The target was a tetratricopeptide repeat protein from Bacteroidales: MTLPTEITHLIDKNEIEEAIVAITRLIENSHDNACLFFERGRLFWRLERRRDAISDYARAAELDPSSPAAEALEQAMTIMQFYDKSRYNP

The starting binder was a 118-residue nanobody (VHH): QVQLVEYGGGSVQAGGYLRLSCVASGSTISNYGPGWYRQAPGKERELVASIYPGDVTRYADSVKGRFTISRDNAKNTVYLQMNSLKPEDTAVYYCAATRYSRGRQDYWGQGTQVTVSS

Folding the sequences together gives this model.
Amino acid sequence: MTLPTEITHLIDKNEIEEAIVAITRLIENSHDNACLFFERGRLFWRLERRRDAISDYARAAELDPSSPAAEALEQAMTIMQFYDKSRYNP
Amino acid sequence: QVQLVEYGGGSVQAGGYLRLSCVASGSTISNYGPGWYRQAPGKERELVASIYPGDVTRYADSVKGRFTISRDNAKNTVYLQMNSLKPEDTAVYYCAATRYSRGRQDYWGQGTQVTVSS
Repeated sequence: MTLPTEITHLIDKNEIEEAIVAITRLIENSHDNACLFFERGRLFWRLERRRDAISDYARAAELDPSSPAAEALEQAMTIMQFYDKSRYNP
Repeated sequence: QVQLVEYGGGSVQAGGYLRLSCVASGSTISNYGPGWYRQAPGKERELVASIYPGDVTRYADSVKGRFTISRDNAKNTVYLQMNSLKPEDTAVYYCAATRYSRGRQDYWGQGTQVTVSS
């Protein structure tokens, strides 16, 4: 599944927060779409909102075990554990 | 590689509470994004709650506001506090951990029975 053109346009213009708002509205209308959670998670990660990204990646992996969000989640968890162990928890 | 053991199951009346513990050995539980699953007779196993680094928690809609997942990394233990129990919460509860690298691998405990009577 690909994102709607208006959302990919926002991402191309580096309007990431606006893209997140737009994806959130799509999620409100399709609560079980793993692709939307994965894509929003990627945008959260790009903004260094690591906890929000993990929550979205986890949801995407719950909805679709074959989603690329599963690998993304593991990578995010590894990075977050480093912050936890070093006591730098942003 | 990780071994999981559940504790704390039992029988309670509706409206009651239980606290489940999952003690891990062989590896650090937080490396795996651990969670609790349950399976009632004749039903498929379903996710109840999961906890990820940074204390990111996720809950099934059916338990939100009643169940709380938590962890104690020093004890390599994950907990599930179950409040306001209902008969439909009756199930075998499993602690699980998932390793995503090298393909998805799920590690499961033996399960602990929770029975909620009317």

The site was a helical surface of the target, with nonpolar Ile54, Ala58, Leu73, Met77 and Met80 among charged and polar neighbors. From the binder's CDR2, Tyr52, Pro53 and Val56 covered these nonpolar residues, while Gly54 and Arg58 engaged target Arg51 and Glu62. CDR1 hydrogen-bonded to target Gln81, CDR3 lay against target Ala70, Leu73 and Glu74, and framework Arg71 paired with target Asp84. Numbering is sequential along each chain and follows no antibody scheme.

All structures and outcomes here were computed, and no binding was measured. Each mutant was made from and compared with the best design so far, called the reference.

The first mutant, G54K/Y100M, changed two loops. Gly54 in CDR2 had made a backbone hydrogen bond to target Arg51, and Tyr100 in CDR3 had rested on target Ala70, Leu73 and Glu74. With G54K/Y100M, the binder was predicted to bind far less tightly. No reliable pose emerged. A lysine near Arg51 may have been repelled, and methionine may have replaced the aromatic ring poorly, but the two effects could not be separated.

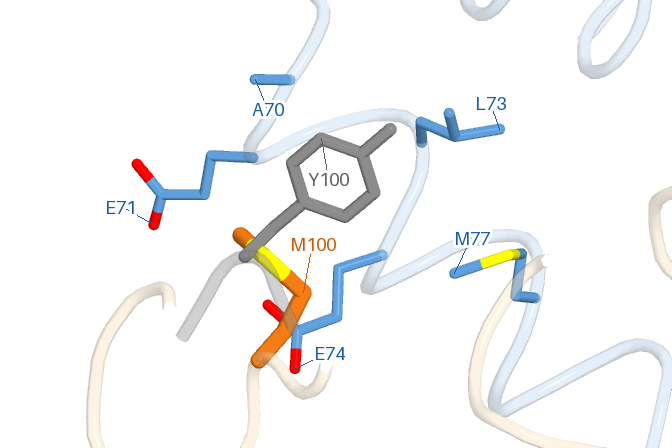
Y100M laid onto the reference pose, with the old side chain gray, the new one orange, and target Ala70, Glu71, Leu73, Glu74 and Met77 blue. Each close-up shows one of several predicted models, with close polar atoms joined by dashes; the description keeps to bonds found in a majority of the models.

T98I replaced a CDR3 threonine that had no lasting contact with the target. With T98I, the binder ranked above the reference in predicted binding and took its place. Ile98 made no steady contact either, but neighboring Arg99 gained a salt bridge to target Glu74. Binder Ser101 lost its backbone hydrogen bond to that glutamate, and Arg58 its packing against target Glu62. The isoleucine probably acted indirectly, by adjusting the loop.

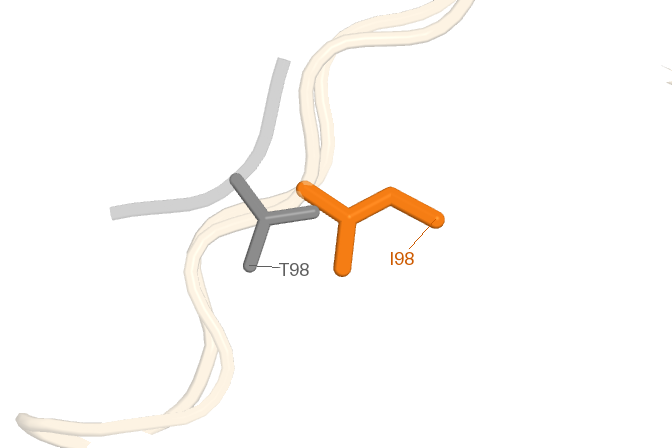
T98I, with no target residue close enough to be drawn.

P53R changed the CDR2 proline that lay against target Met77 and Gln81. The modelled interaction lost much of its strength against the reference. The binder could not be placed with confidence. Proline offers a compact nonpolar surface and restricts the backbone, and a long, charged arginine probably served neither purpose.

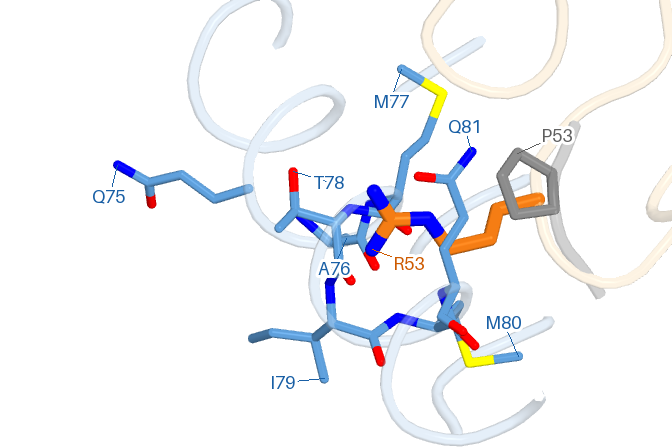
P53R laid onto the reference pose, near target Met77, Met80 and Gln81.

S50T added a methyl group to a CDR2 serine that only grazed target Glu62. Its predicted effect was to leave binding about as it was, and it was not kept. Thr50 had no steady target contact, while binder Gly54 gained a backbone hydrogen bond to target Asp84. An extra hydrogen bond thus did not necessarily mean a better design.

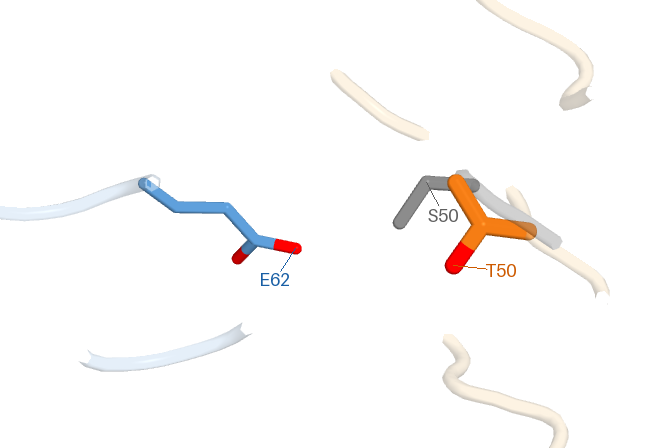
S50T beside target Glu62.

R102L replaced a CDR3 arginine that made no persistent contact with the target. It was expected to lower affinity sharply. The complex had no dependable pose, and the old contacts did not explain the loss. The positive charge may have helped at a distance, given nearby target Glu74.

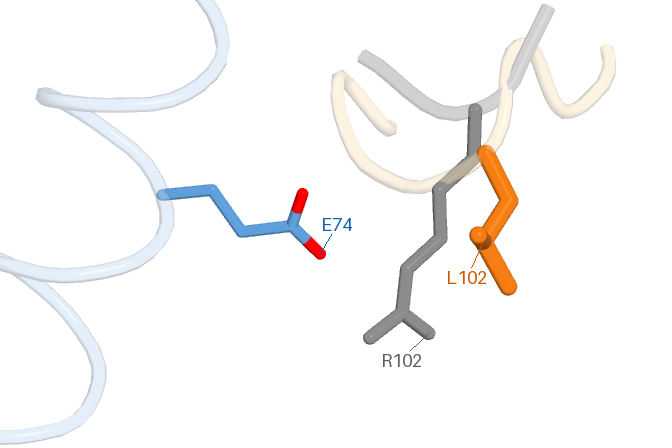
R102L laid onto the reference pose, with target Glu74.

G33D put an acidic side chain on a CDR1 glycine that lightly brushed target Met77. Placed in the reference, it shifted predicted binding very unfavorably. The binding geometry became uncertain. There may have been little room for a side chain here, and a carboxylate would be costly to bury beside target Leu73 and Met77.

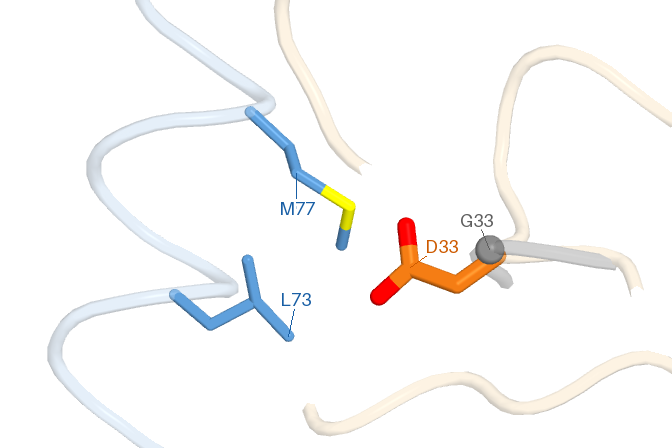
G33D laid onto the reference pose, with target Leu73 and Met77.

R104Y exchanged a CDR3 arginine, in marginal contact with target Pro65, for an aromatic residue. With R104Y, the modelled binder appeared to bind far less tightly. It settled into no clear pose. So faint a contact hardly explained the drop, which suggested a role for the arginine in overall charge or loop shape.

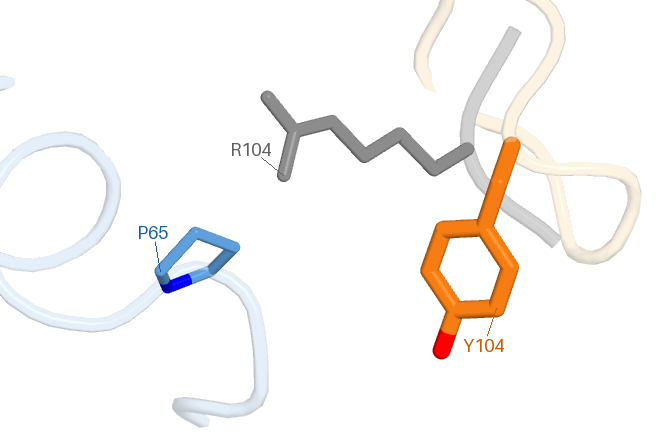
R104Y laid onto the reference pose, with target Pro65.

G54R changed only the CDR2 glycine whose backbone bonded to target Arg51. With G54R, the binder ranked far below the reference in predicted binding. No trustworthy pose was found. As with the earlier lysine, a bulky cation near Arg51 may have been unwelcome, or the turn may have needed backbone angles that glycine adopts most easily.

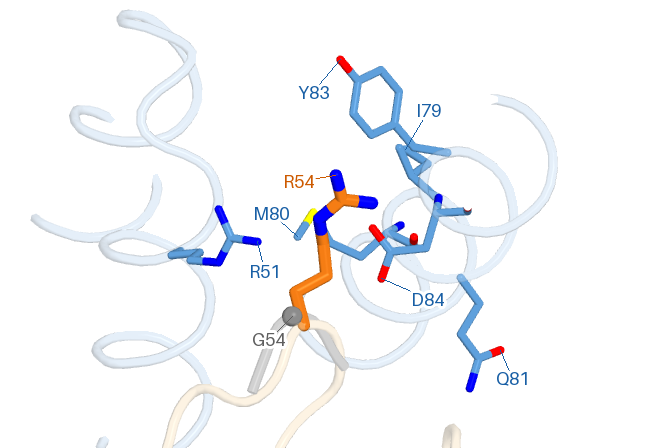
G54R laid onto the reference pose, near target Arg51, Met80 and Asp84.

V56I enlarged a CDR2 valine nestled against target Arg51, Ile54 and Ser55. The computed interaction lost strength against the reference. Ile56 still touched Arg51 and Ile54 but no longer Ser55, and a new backbone hydrogen bond from binder Gly54 to target Asp84 did not compensate. The space seemed better sized for valine.

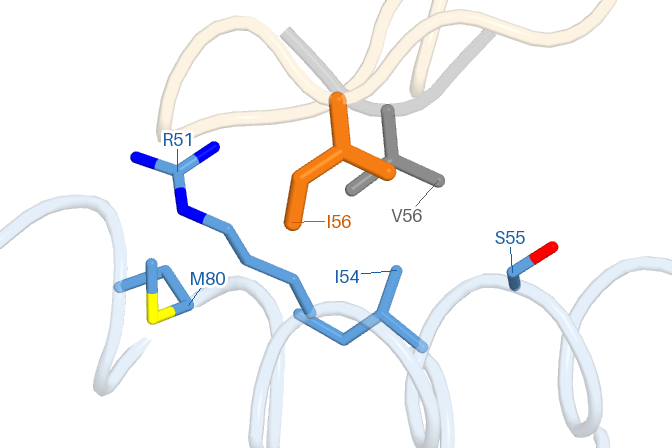
V56I with target Arg51, Ile54, Ser55 and Met80.

R58Y replaced a CDR2 arginine that formed a salt bridge with target Glu62 while lying against the like-charged target Arg59. Its predicted effect was to weaken binding greatly. The mutant had no well-defined pose. Any relief from repulsion was probably outweighed by losing a long, flexible side chain able to pair with acids and donate several hydrogen bonds.

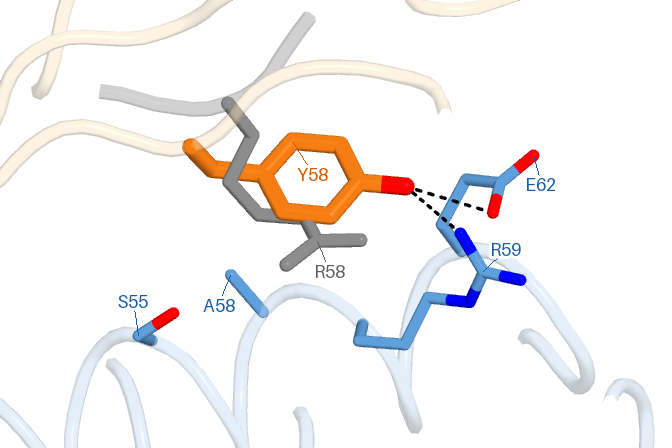
R58Y with target Ser55, Ala58, Arg59 and Glu62.

N31S/P34L altered CDR1, where Asn31 had hydrogen-bonded to target Gln81 and Pro34 had made no steady target contact. The pair was expected to raise affinity substantially, and it joined T98I in the reference. Ser31 now leaned on Gln81 without that hydrogen bond, Leu34 stayed out of the interface, and binder Pro53 lost its contact with Gln81. These contacts did not explain the gain. Leucine may have improved packing within the nanobody, but neither mutation was tested alone.

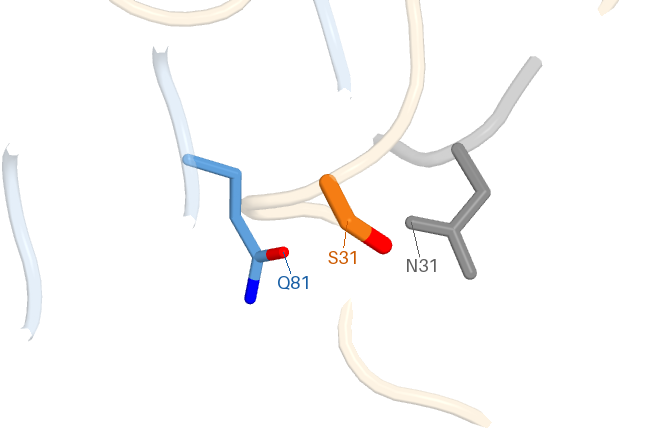
N31S beside target Gln81.

G54L/R58I made two CDR2 positions hydrophobic. Gly54 had bonded to target Arg51, while Arg58 had lain along target Ser55, Ala58 and Arg59 and paired with Glu62. Placed in the reference, the mutations shifted computed binding very unfavorably. Leu54 kept the backbone bond and touched target Arg50, Arg51 and Met80, whereas Ile58 reached only Ala58 and Arg59. The lost salt bridge, strain at position 54, or both may have outweighed the added packing.

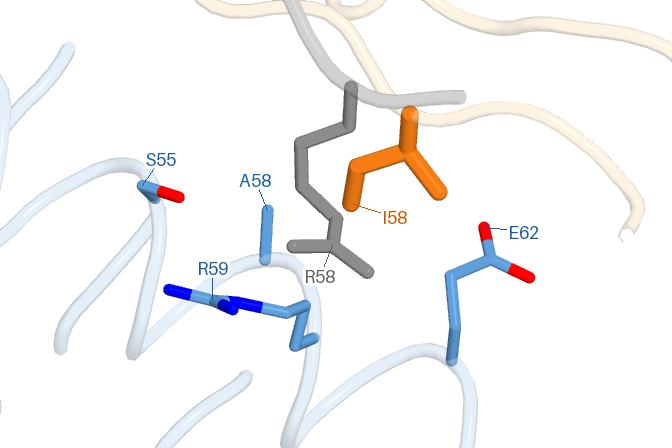
R58I with target Ser55, Ala58, Arg59 and Glu62.

S31R put a long, charged side chain where the CDR1 serine touched target Gln81. With S31R, the binder was predicted to bind less tightly. Arg31 still touched Gln81, binder Ser30 gained a hydrogen bond to it, and binder Ser101 met target Glu71. The contacts gave no clear reason for the decline, though confining a flexible arginine without a salt bridge may have carried a cost.

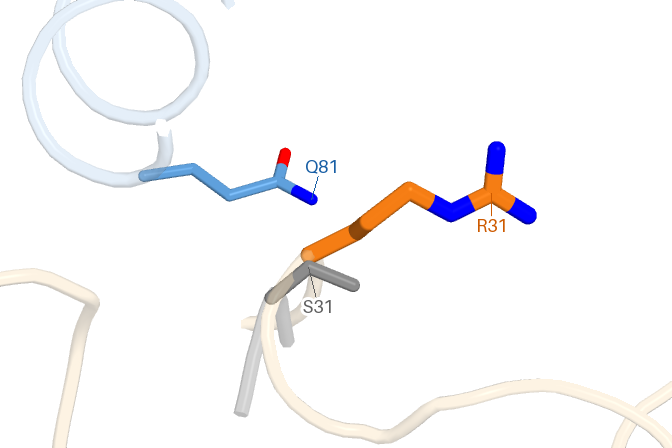
S31R beside target Gln81.

D106T removed a negative charge from a CDR3 position with no stable target contact. With D106T, the binder ranked above the reference in predicted binding, and the mutation was carried forward. Thr106 remained out of contact, but framework Tyr37 gained a hydrogen bond to target Glu62, and binder Tyr100 a backbone hydrogen bond to target Glu74. Binder Arg58 traded its salt bridge with Glu62 for a hydrogen bond to target Ser55. Removing the aspartate may have repositioned CDR3 or made it more compatible with the target's glutamates.

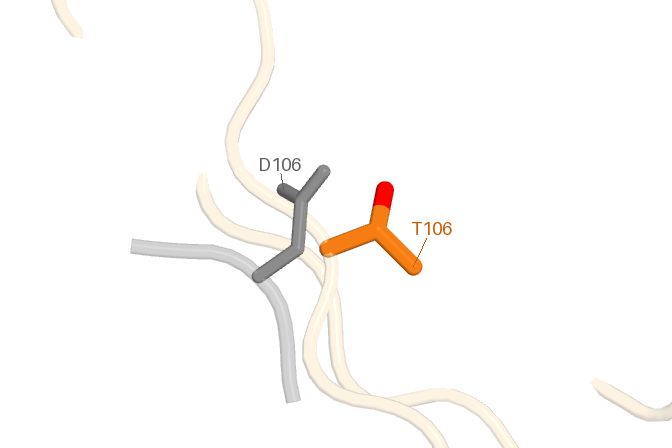
D106T, with no target residue near enough to be shown.

R99K kept the charge of the CDR3 arginine that paired with target Glu74. The modelled interaction lost a great deal of strength against the reference. Lys99 scarcely reached Glu74. Target Glu62 lost its hydrogen bond with binder Tyr37 and a salt bridge it had by then formed with binder Arg104, while binder Arg58 returned to Glu62 and stopped packing against target Ser55. The reach and shape of arginine's guanidinium group apparently mattered beyond its charge.

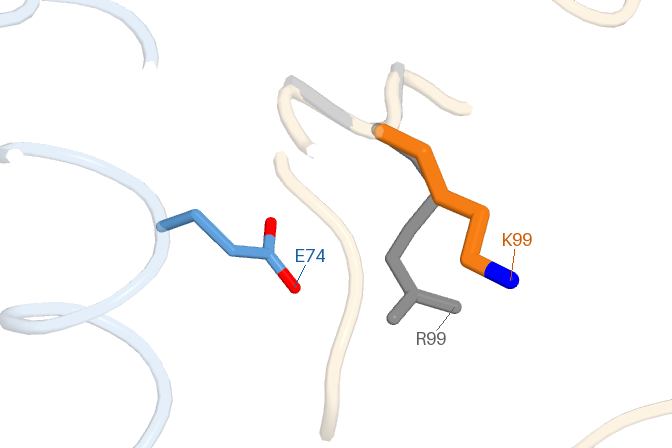
R99K beside target Glu74.

P53I placed a branched nonpolar residue where the CDR2 proline rested on target Met77 and Met80. Its predicted effect was to weaken binding severely. No convincing pose remained. Since a charged and a hydrophobic replacement both fared badly, proline's ring and its hold on the backbone probably counted for more than hydrophobicity alone.

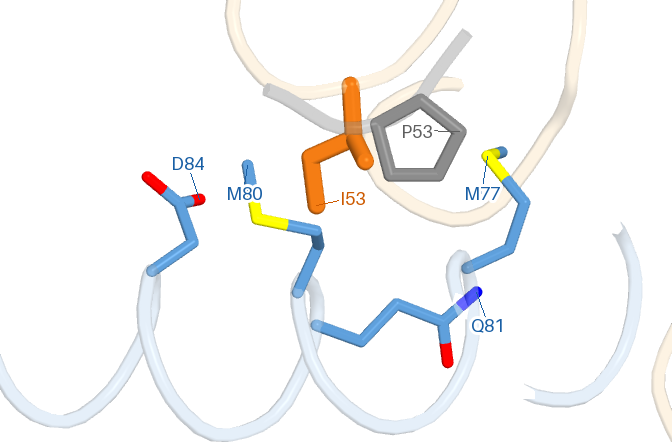
P53I with target Met77, Met80, Gln81 and Asp84.

G33V/D55I changed the CDR1 glycine that skimmed target Met77 and a CDR2 aspartate whose backbone bonded to target Arg51. The pair was expected to lower affinity steeply. The binder's placement was unresolved. Valine may have crowded position 33, as suspected for aspartate, or isoleucine may have disturbed the CDR2 turn and removed a helpful charge near Arg51. Neither could be singled out.

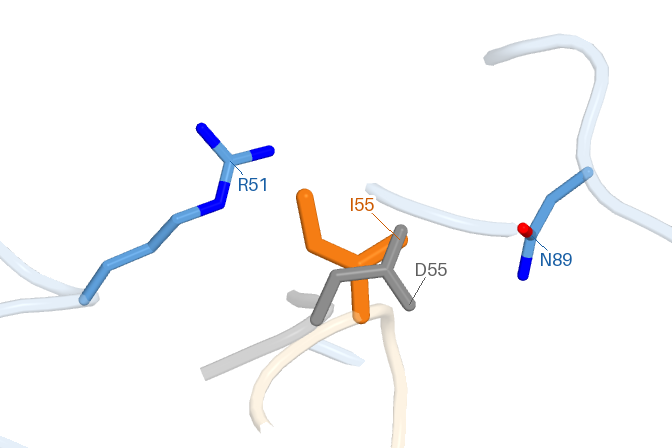
D55I with target Arg51 and Asn89.

The best design overall carried N31S/P34L/T98I/D106T, had a confidently modelled interface, and was predicted to bind far better than the start: QVQLVEYGGGSVQAGGYLRLSCVASGSTISSYGLGWYRQAPGKERELVASIYPGDVTRYADSVKGRFTISRDNAKNTVYLQMNSLKPEDTAVYYCAAIRYSRGRQTYWGQGTQVTVSS

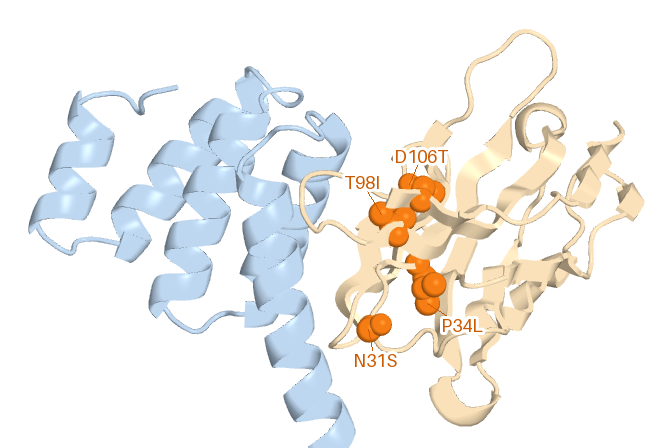
The whole final complex, with the target pale blue, the binder pale orange, and side chains that differ from the start as orange spheres.

Against this target, the predictions favored a closely fitted nonpolar center. Aromatic Tyr52 covered target Ile54, Ala58 and Leu73, and Tyr100 covered target Ala61, Ala70, Leu73 and Met77, although neither tyrosine was tested alone. CDR2 did best with proline at 53 against the two target methionines, glycine at 54 with backbone bonds to target Arg51 and Asp84, and valine at 56. In CDR1, glycine was favored at 33, along with the combination of Ser31 and Leu34.

Around that center, the predictions favored binder arginines: Arg99 paired with target Glu74, Arg104 shared target Glu62 with framework Tyr37 and Leu47, and Arg58 bonded to target Ser55. CDR3 residues outside the contact surface mattered too, with Ile98, Arg102 and Thr106 preferred. The changes to avoid, by the same predictions, were adding bulk at the two glycines or at positions 31 and 56, replacing Pro53, and giving up these arginines, even for lysine at position 99.